# Side-chain changes in a minibinder against YdbC

The target is the putative oxidoreductase YdbC: MSTTTSHATTSNDGATTATGSGTFRLGGDLPVTRLGFGAMRITGPGIWGPPANPDEARAVLRRAVELGVTFIDTADSYGPHVSEDLIAEALYPYPDDLVIATKGGLTRQGPNRWTPVARPAYLRQQVEMSLRRLRLDRIDLYQLHRIDPDTPVEDSLGELRALQQEGKIRHIGLSEVSVAELAHARTLVPIVSVQNRYNLVHRTAEDLLDYATRENIAFIPWDPVSTGRLAQPGGVLDTAARDHVASPVQLALAWLLRRSPTMLPIPGTSSVAHLEENIAAAAIDLTDKEFADLAQLGS

The starting binder is: MSKRSSEEEQDEEERKIMIEMIKEALEEVESESEKELLEKMLKEVEEDPEAFRYSMSELIAIVYRLQLEILRRRRRRR

Predicted complex (target, then binder):
């Protein structure tokens, strides 16, 4: 029973599952289905406060897991605290194969306002509070949300390493770093993931993605699908989607999955229908020509 | 029905937040290229109620950088 339902490309109700996106092993030892879920969008406007419909937010989380998502990205700063609470409310007790990645080191001053704070004492407190909110004894992936310009990164990472040695964190990742910053951090502690903005039309992190690919480090794109100007009616992705009988969102996600074997897209939504649309991208097999054509839309 | 009404309420609030963020960023931004981008965003969001959906990521990146720079100036007391 359990071994067949989580591996199926179609769920029992006919919806596409995430399993077609493949598997990546975080840190070499922790498997995740590559198409994941990002929890930023299940909070309120400006990533501040609760969502308008918390019942639907919980339904989205349950549906993601039901459709084979095993990697959920969240942060203590989403809400703040709201996304972690919703995850625990919706999913606890967790399936054995579910990996919850959270973050610390970015504080909130209102809607869409963010300030880095990554002093050791603060990070330790935030790890403890994330464990409490998520009802976990250990966080499988903890990401330093931002390097704090007021704290030597060595101090921040040293504290996370100590928490790792205490058994409170399994793997450590970074967010919004350069190649040089990632390379430096790796001389201090093992780093298994990096999360930066990246999509078809925003490729500033291309060198970081290539570095992560070579080093077998997970690359987690935030904002993996810009559904904005390119996806609107008559836009570039909309035209290509009609030609390929797929939505622009699905093509953007399929492109990311094809771009690198270490790519772990985390599209987020507050709608069960949009979640199902996102996950259906796992079944899209782009040809070499289709991949190249889509890549040119962003250049 | 109520699901769509709830989404419309959240979308409307997000749009209002975006407009306010853009206006505040315009008062602080020094880069001419970022100023031009922000002015374009503001016009698009004011003219098209759906435009907020595709510009928010760019806006967040600009606002974060500006907020960090403002905090650095205040800490230097200059």
């Amino acid at each position: 029973m359990s071994t067949t339902t989580s591996h199926a490309t179609t769920s029992n109700d006919g919806a596409t599952t995430a399993t077609g996106s493949g598997t990546f092993r975080l840190g070499g030892d922790l498997p995740v289905t590559r198409l994941g879920f990002g929890a930023m969008r299940i909070t309120g406007p400006g990533i501040w406060g609760p969502p308008a419909n918390p019942d639907e937010a919980r339904a989205v989380l349950r549906r993601a897991v039901e459709l084979g998502v095993t990697f959920i990205d969240t942060a203590d700063s989403y809400g703040p605290h709201v996304s972690e609470d919703l995850i625990a409310e919706a999913l606890y007790p967790y399936p054995d194969d579910l990996v919850i990645a959270t973050k610390g080191g970015l504080t909130r001053q209102g809607p869409n306002r963010w300030t880095p704070v990554a002093r050791p004492a603060y990070l330790r407190q935030q790890v403890e509070m994330s464990l409490r909110r998520l009802r976990l004894d250990r966080i499988d992936l903890y990401q330093l949300h931002r390097i704090d310009p007021d704290t030597p990164v060595e101090d921040s990472l040293g504290e996370l390493r100590a928490l790792q040695q205490e058994g409170k964190i399994r793997h450590i990742g970074l967010s919004e770093v350069s190649v040089a910053e990632l390379a430096h951090a790796r001389t201090l502690v093992p780093i298994v993931s990096v999360q930066n903005r990246y999509n078809l039309v925003h490729r500033t992190a291309e060198d970081l993605l290539d570095y992560a690919t070579r080093e077998n480090i997970a690359f987690i794109p935030w904002d993996p699908v810009s559904t904005g100007r390119l996806a609107q009616p008559g836009g570039v992705l909309d035209t290509a989607a009609r030609d390929h009988v797929a939505s622009p969102v699905q093509l953007a996600l399929a492109w990311l999955l094809r771009r690198s074997p270490t790519m772990l897209p985390i599209p987020g939504t507050s709608s069960v229908a949009h979640l199902e649309e996102n996950i259906a991208a796992a079944a899209i097999d782009l040809t070499d020509k289709e991949f190249a054509d889509l890549a040119q839309l962003g250049s | 029905m109520s699901k769509r009404s709830s989404e419309e309420e959240q979308d409307e609030e997000e749009r209002k937040i975006m407009i306010e963020m853009i206006k505040e960023a315009l008062e602080e931004v020094e880069s001419e290229s970022e100023k031009e981008l922000l002015e374009k965003m503001l016009k698009e969001v004011e003219e098209d109620p759906e435009a907020f959906r595709y510009s928010m990521s760019e806006l967040i990146a600009i606002v974060y950088r500006l907020q960090l720079e403002i905090l650095r100036r205040r800490r230097r007391r200059r």

All structures and binding effects reported here come from prediction, not measurement.

1. The first variant makes the change p.Glu44Trp in the starting binder, which serves as the template until bettered. Binder Glu44, in helix 2, forms a salt bridge with target Arg229. With tryptophan in place, predicted binding falls sharply. No reliable bound structure emerges, so lost charge pairing and added bulk are only possible causes. The template stands.

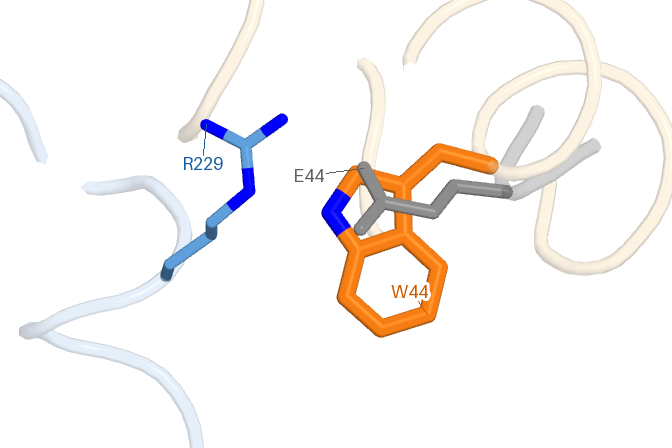
The change p.Glu44Trp, overlaid on the earlier pose near target Arg229, with the old side chain gray, the new one orange and target residues blue. Dashes in these pictures mark polar contacts in a single prediction; the text follows the consensus of the predictions, so the two can differ.

2. The change p.Ile60Ser replaces a helix 3 residue that rests against target Asn112. Afterward, the binder shows about the same computed affinity as the template. Serine only grazes Asn112, suggesting that this contact contributes little. Isoleucine is retained.

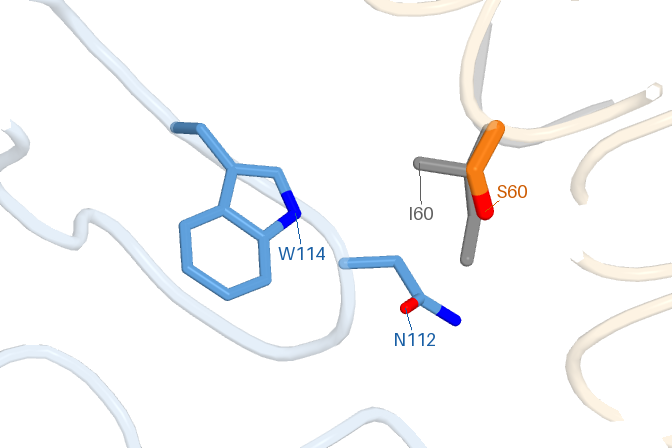
The change p.Ile60Ser, with target Asn112 and Trp114.

3. In helix 1, p.Met21Gln alters another side chain lying against target Asn112. This variant is predicted to bind more favorably than the template. Glutamine keeps the packing and adds hydrogen bonds to Asn112 and the backbone of target Pro111, although binder Ile60 loses touch with Asn112. An amide probably suits this loop because it satisfies polar groups that methionine merely covers. The variant becomes the template.

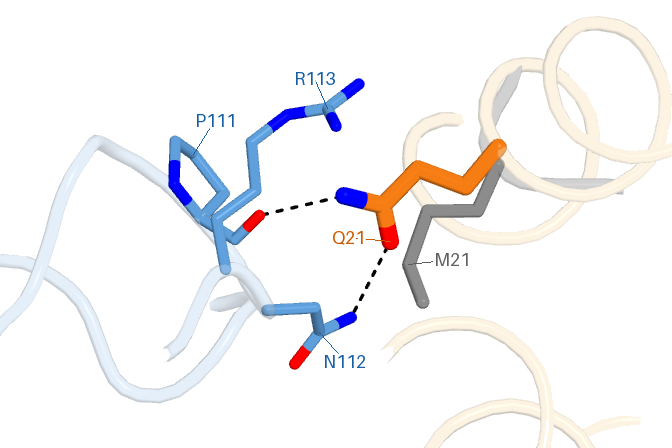
The change p.Met21Gln, with target Pro111, Asn112 and Arg113.

4. Helix 3 receives p.Ser57Gly and p.Ala61Glu together. Ser57 touches target Arg197, Trp222 and Asp223, hydrogen-bonding to the last, while Ala61 has no steady partner. With both changes in place, predicted binding rises. Gly57 retains little contact, but Glu61 lies against Arg197 and Trp222 and forms a salt bridge with the arginine, despite the nearby negative charge of target Glu176. Binder Ile60 also reaches Trp222. The new contacts plausibly outweigh the lost ones, though neither change is isolated. Both enter the template.

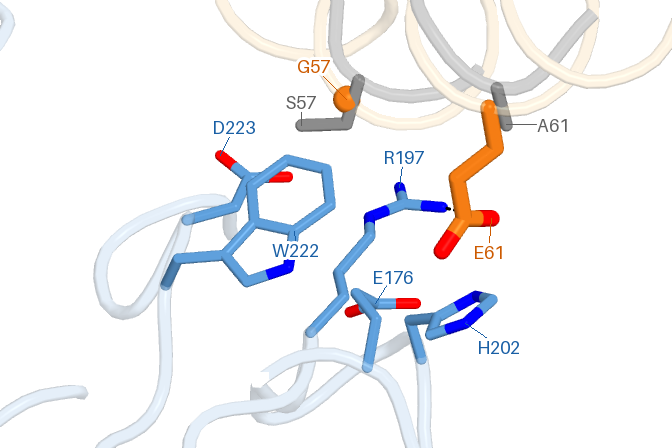
The changes p.Ser57Gly and p.Ala61Glu, with target Glu176, Arg197, His202, Trp222 and Asp223.

5. The change p.Glu61Val removes the carboxylate that sits between target Arg197 and Glu176, beside Trp222. The binder then shows a loss in computed affinity relative to the template. Valine touches only Trp222, so pairing with Arg197 appears to be worth more than relief from repulsion by Glu176. Glutamate stays.

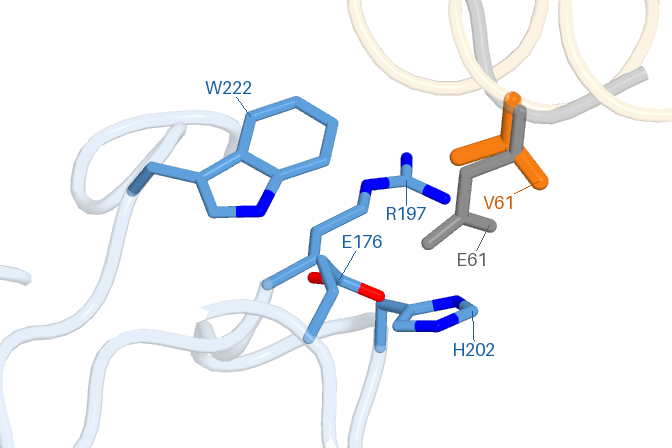
The change p.Glu61Val, with target Glu176, Arg197, His202 and Trp222.

6. This variant combines p.Ile17Arg and p.Leu68Ile. Ile17, in helix 1, contacts target Pro45 and Pro111, and Leu68, in helix 3, contacts target Pro116. The variant is predicted to bind much less favorably than the template. Ile68 still meets Pro116, but Arg17 keeps only Pro45. Binder Gln10 loses target Pro45 and its hydrogen bond to the Ala52 backbone, and binder Gln21 loses its bond to Pro111. A long, charged side chain among prolines may unseat helix 1, though Ile68 could share responsibility. Neither change is kept.

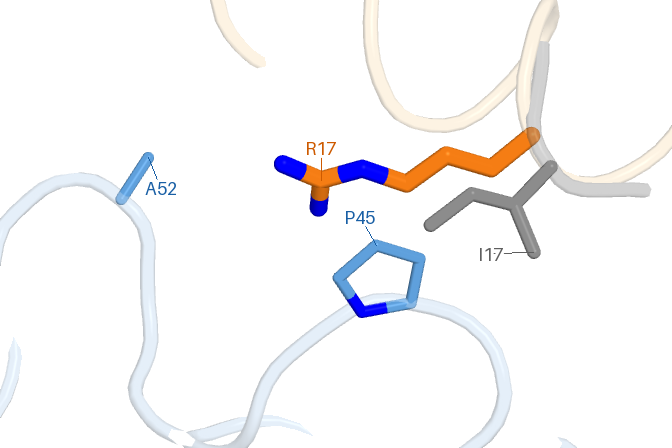
The change p.Ile17Arg, with the old binder overlaid on the new pose, near target Pro45 and Ala52.

7. The change p.Ile17Val shortens the same side chain between target Pro45 and Pro111. With valine in place, predicted binding stays roughly level. Val17 reaches only Pro45, binder Gln10 slips off that proline, and binder Glu58 loses a salt bridge to target Arg197. These contacts seem dispensable, so losing the Pro111 packing is unlikely by itself to explain variant 6. The template keeps isoleucine.

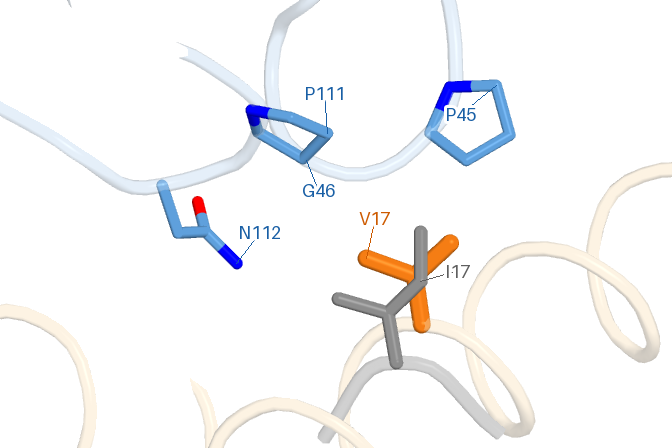
The change p.Ile17Val, with target Pro45, Gly46, Pro111 and Asn112.

8. The changes p.Ser6Leu, p.Glu44Pro and p.Arg72Phe fall in helices 1, 2 and 3, respectively. Ser6 brushes target Ala52 and Asn53, Glu44 pairs with target Arg229, and Arg72 brushes target Pro149. The resulting binder shows lower computed affinity than the template. Leu6 settles against Asn53 and Phe72 against Pro149, but Pro44 has no steady partner, and binder Tyr64 leaves target Pro116. The lost salt bridge or proline's strain on a helix may outweigh the added packing. None is carried forward.

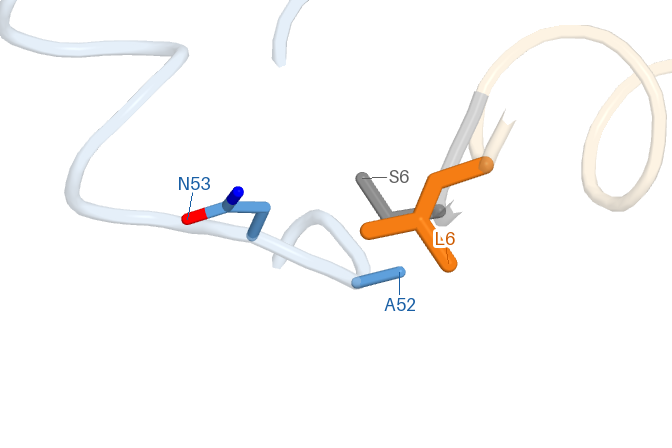
The change p.Ser6Leu, with target Ala52 and Asn53.

9. In helix 3, p.Tyr64Lys replaces a ring that lies against target Trp114, Pro116 and Arg146. In the modelled complex, the variant is expected to bind far less favorably than the template. Of that packing, lysine keeps only Trp114, and it brings a positive charge close to Arg146. Repulsion and the loss of a broad aromatic face probably both count, and a new hydrogen bond from binder Gln67 to the target Asn112 backbone does not compensate. Tyrosine stays.

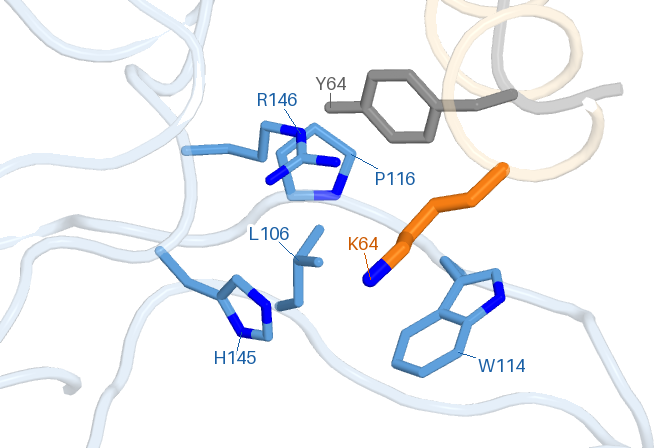
The change p.Tyr64Lys, with target Leu106, Trp114, Pro116, His145 and Arg146.

10. The change p.Glu58Asp shortens a helix 3 side chain that forms a salt bridge with target Arg197. With aspartate in place, predicted binding holds about level. The bridge survives, so either length of acid seems acceptable. The template is unchanged.

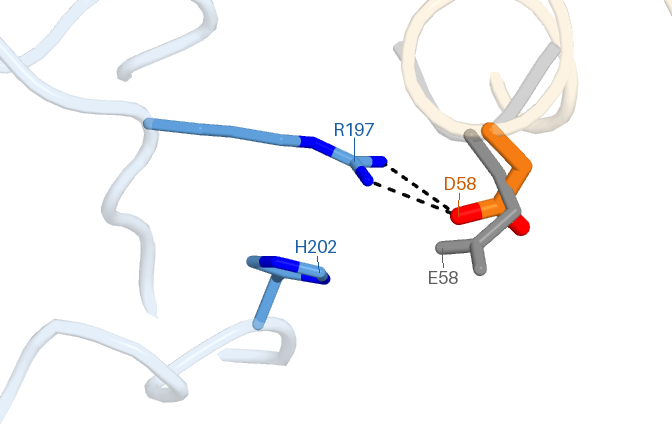
The change p.Glu58Asp, with target Arg197 and His202.

11. In helix 1, p.Gln10Trp replaces a residue that touches target Gly44 and Pro45 and hydrogen-bonds to the backbone of Thr43 and Ala52. The binder then shows a gain in computed affinity over the template. Tryptophan spreads across target Arg41, Gly44, Pro45 and Ile47, with hydrogen bonds to the Thr43 and Gly44 backbone. Binder Ser6 and Glu7 gain hydrogen bonds to target Glu56 and Thr269, respectively, while binder Glu14, Glu58 and Tyr64 shed contacts. The indole probably suits this glycine-rich loop by offering both a flat surface and a hydrogen-bond donor. This variant becomes the template.

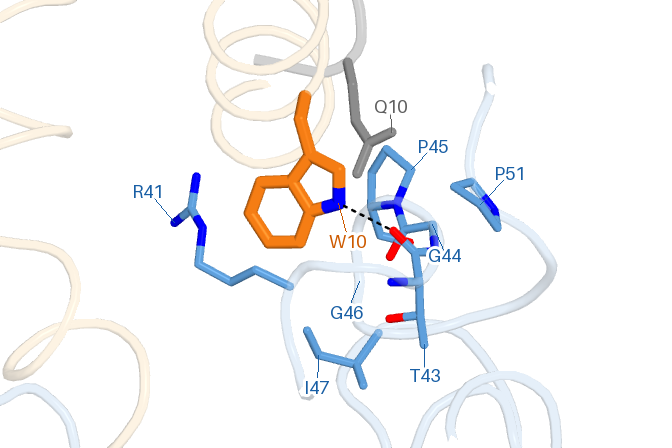
The change p.Gln10Trp, with target Arg41, Thr43, Gly44, Pro45, Gly46, Ile47 and Pro51.

12. Helix 1 takes p.Ser6Trp, p.Glu7His and p.Ile17Tyr. Ser6 hydrogen-bonds to target Glu56. Glu7 bonds to target Thr269, His274 and the Ser270 backbone and touches Ser271, while Ile17 contacts target Pro45 and Pro111. The variant is predicted to bind much less favorably than the template. Trp6 lies against target Asn53, Glu56 and Ser270, and Tyr17 keeps both prolines, but His7 merely touches His274. Binder Trp10 and Gln21 also lose backbone bonds to target Gly44 and Pro111, respectively. Trading hydrogen bonds for bulk is a likely cause, though no single change can be blamed. All are discarded.

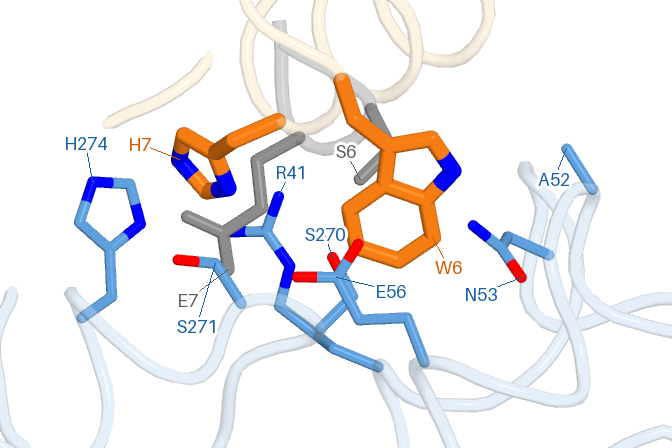
The changes p.Glu7His and p.Ser6Trp, with target Arg41, Ala52, Asn53, Glu56, Ser270, Ser271 and His274.

13. This variant carries p.Ser5Asp, p.Glu7Asp and p.Glu20Pro. Ser5, in the loop before helix 1, and Glu20, within that helix, have no steady target partners; Glu7 bonds to target Thr269, Ser270 and His274. With these changes in place, predicted binding rises. Asp5 hydrogen-bonds to His274. Asp7 keeps the bonds of Glu7 and adds another to Ser270 and a salt bridge to target Arg41. Binder Ser6 switches from target Glu56 to Ser270, while binder Trp10 loses its bond to target Gly44. Short carboxylates appear to fit this donor-rich site. Pro20 makes no steady contact, and its effect is unknown. All three join the template.

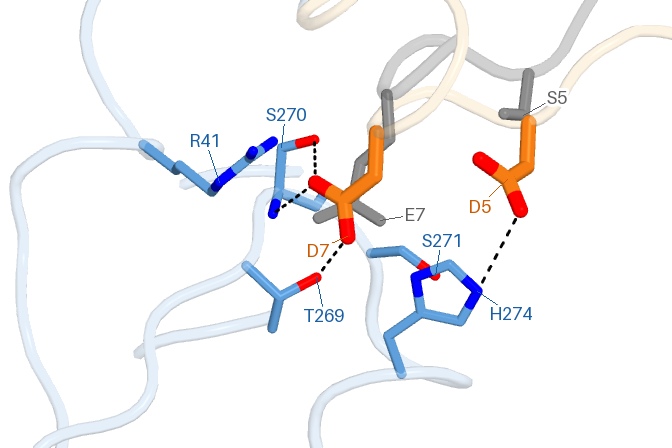
The changes p.Glu7Asp and p.Ser5Asp, with target Arg41, Thr269, Ser270, Ser271 and His274.

14. The changes p.Asp5Pro, p.Ser6Asn and p.Glu13Asp come together. Asp5 hydrogen-bonds to target His274, Ser6 bonds to target Ser270, and Glu13, in helix 1, rests on target Pro45. The binder then shows a large loss in computed affinity relative to the template. Asp13 keeps Pro45, but Pro5 has no steady partner and Asn6 only skims target Glu56. Binder Asp7 also loses its Arg41 salt bridge and some contact with Thr269 and Ser270. Extra packing by binder Tyr64 and Arg75 does not compensate, suggesting that positions 5 to 7 work as a unit. The template stands.

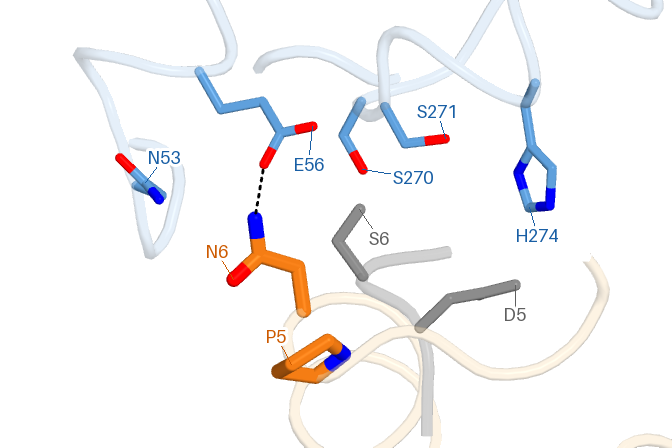
The changes p.Ser6Asn and p.Asp5Pro, with target Asn53, Glu56, Ser270, Ser271 and His274.

15. This variant combines p.Asp7Thr, p.Trp10Leu and p.Gln67Tyr. Asp7 engages target Arg41, Thr269, Ser270 and His274; Trp10 covers the target loop from Arg41 to Ile47; and Gln67, in helix 3, lightly contacts target Asn112 and Arg113. The variant is predicted to bind far less favorably than the template. Its bound structure is too uncertain to assign contacts. Removing the carboxylate and indole together is a plausible cause, but Tyr67 cannot be excluded. None is retained.

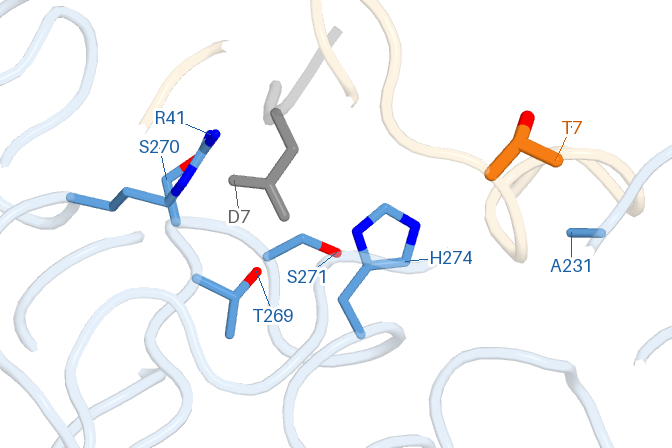
The change p.Asp7Thr, overlaid on the earlier pose, with target Arg41, Ala231, Thr269, Ser270, Ser271 and His274.

16. The changes p.Glu13Gly and p.Glu14Met in helix 1 accompany p.Arg78Gln at the binder's tail. Glu13 rests on target Pro45, Glu14 hydrogen-bonds to target Asn112 and the Gly46 backbone, and Arg78 has no steady partner. With these changes in place, predicted binding rises. Gly13 scarcely reaches Pro45 and Gln78 remains free, but Met14 nestles against target Gly46, Ile47 and Asn112. Binder Trp10 regains its bond to target Gly44, binder Met18 meets Asn112, and binder Tyr64 meets target Leu106. Nonpolar packing by methionine may drive the gain, though it is not isolated. All three are kept.

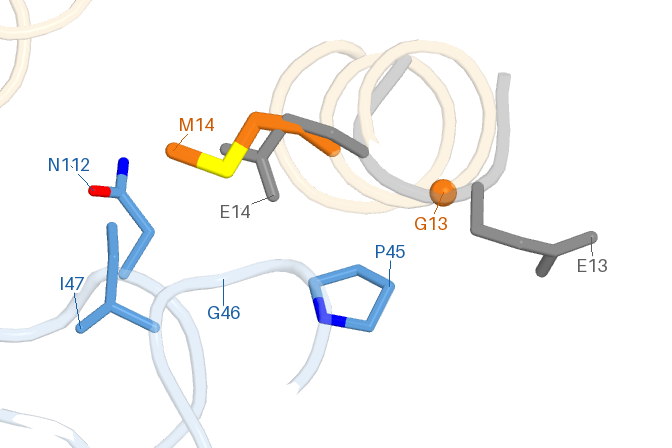
The changes p.Glu14Met and p.Glu13Gly, with target Pro45, Gly46, Ile47 and Asn112.

Variant 16 is the best overall, with a confidently modelled interface and far better predicted binding than the starting binder. It accumulates the changes of variants 3, 4, 11, 13 and 16.

Its sequence is: MSKRDSDEEWDEGMRKIMIPQIKEALEEVESESEKELLEKMLKEVEEDPEAFRYSMGELIEIVYRLQLEILRRRRRRQ

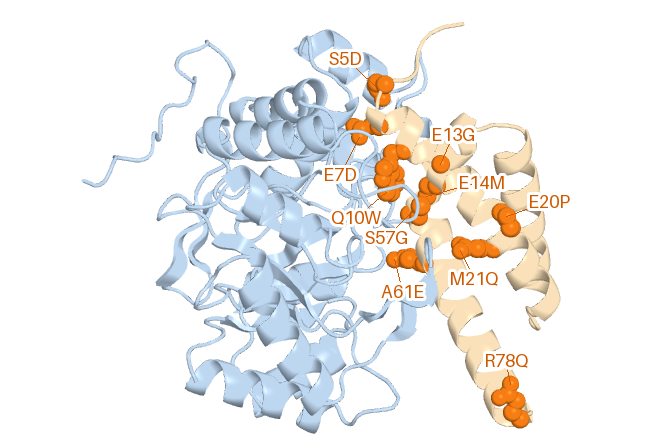
The final complex, with the target pale blue, the binder pale orange and side chains that differ from the start as orange spheres.

The predictions favor a binder that meets YdbC with helices 1 and 3. At the start of helix 1, they favor short polar side chains, binder Asp5, Ser6 and Asp7, facing target Arg41, Thr269, Ser270 and His274. Further along, they favor tryptophan at binder position 10 and, less certainly, methionine at 14 over the target loop around Pro45 and Ile47. Position 17 suits isoleucine or valine, and position 21 an amide for target Pro111 and Asn112.

On helix 3, the predictions favor an acid at binder position 61 for target Arg197 and an aromatic ring at 64 beside target Trp114. Positions 58 and 60 tolerate the substitutions tried. The models disfavor lysine at 64, valine at 61 and tryptophan at 44. More tentatively, since these changes come in combinations, they disfavor arginine or tyrosine at 17 and any replacement that breaks up the hydrogen bonds of positions 5 to 7.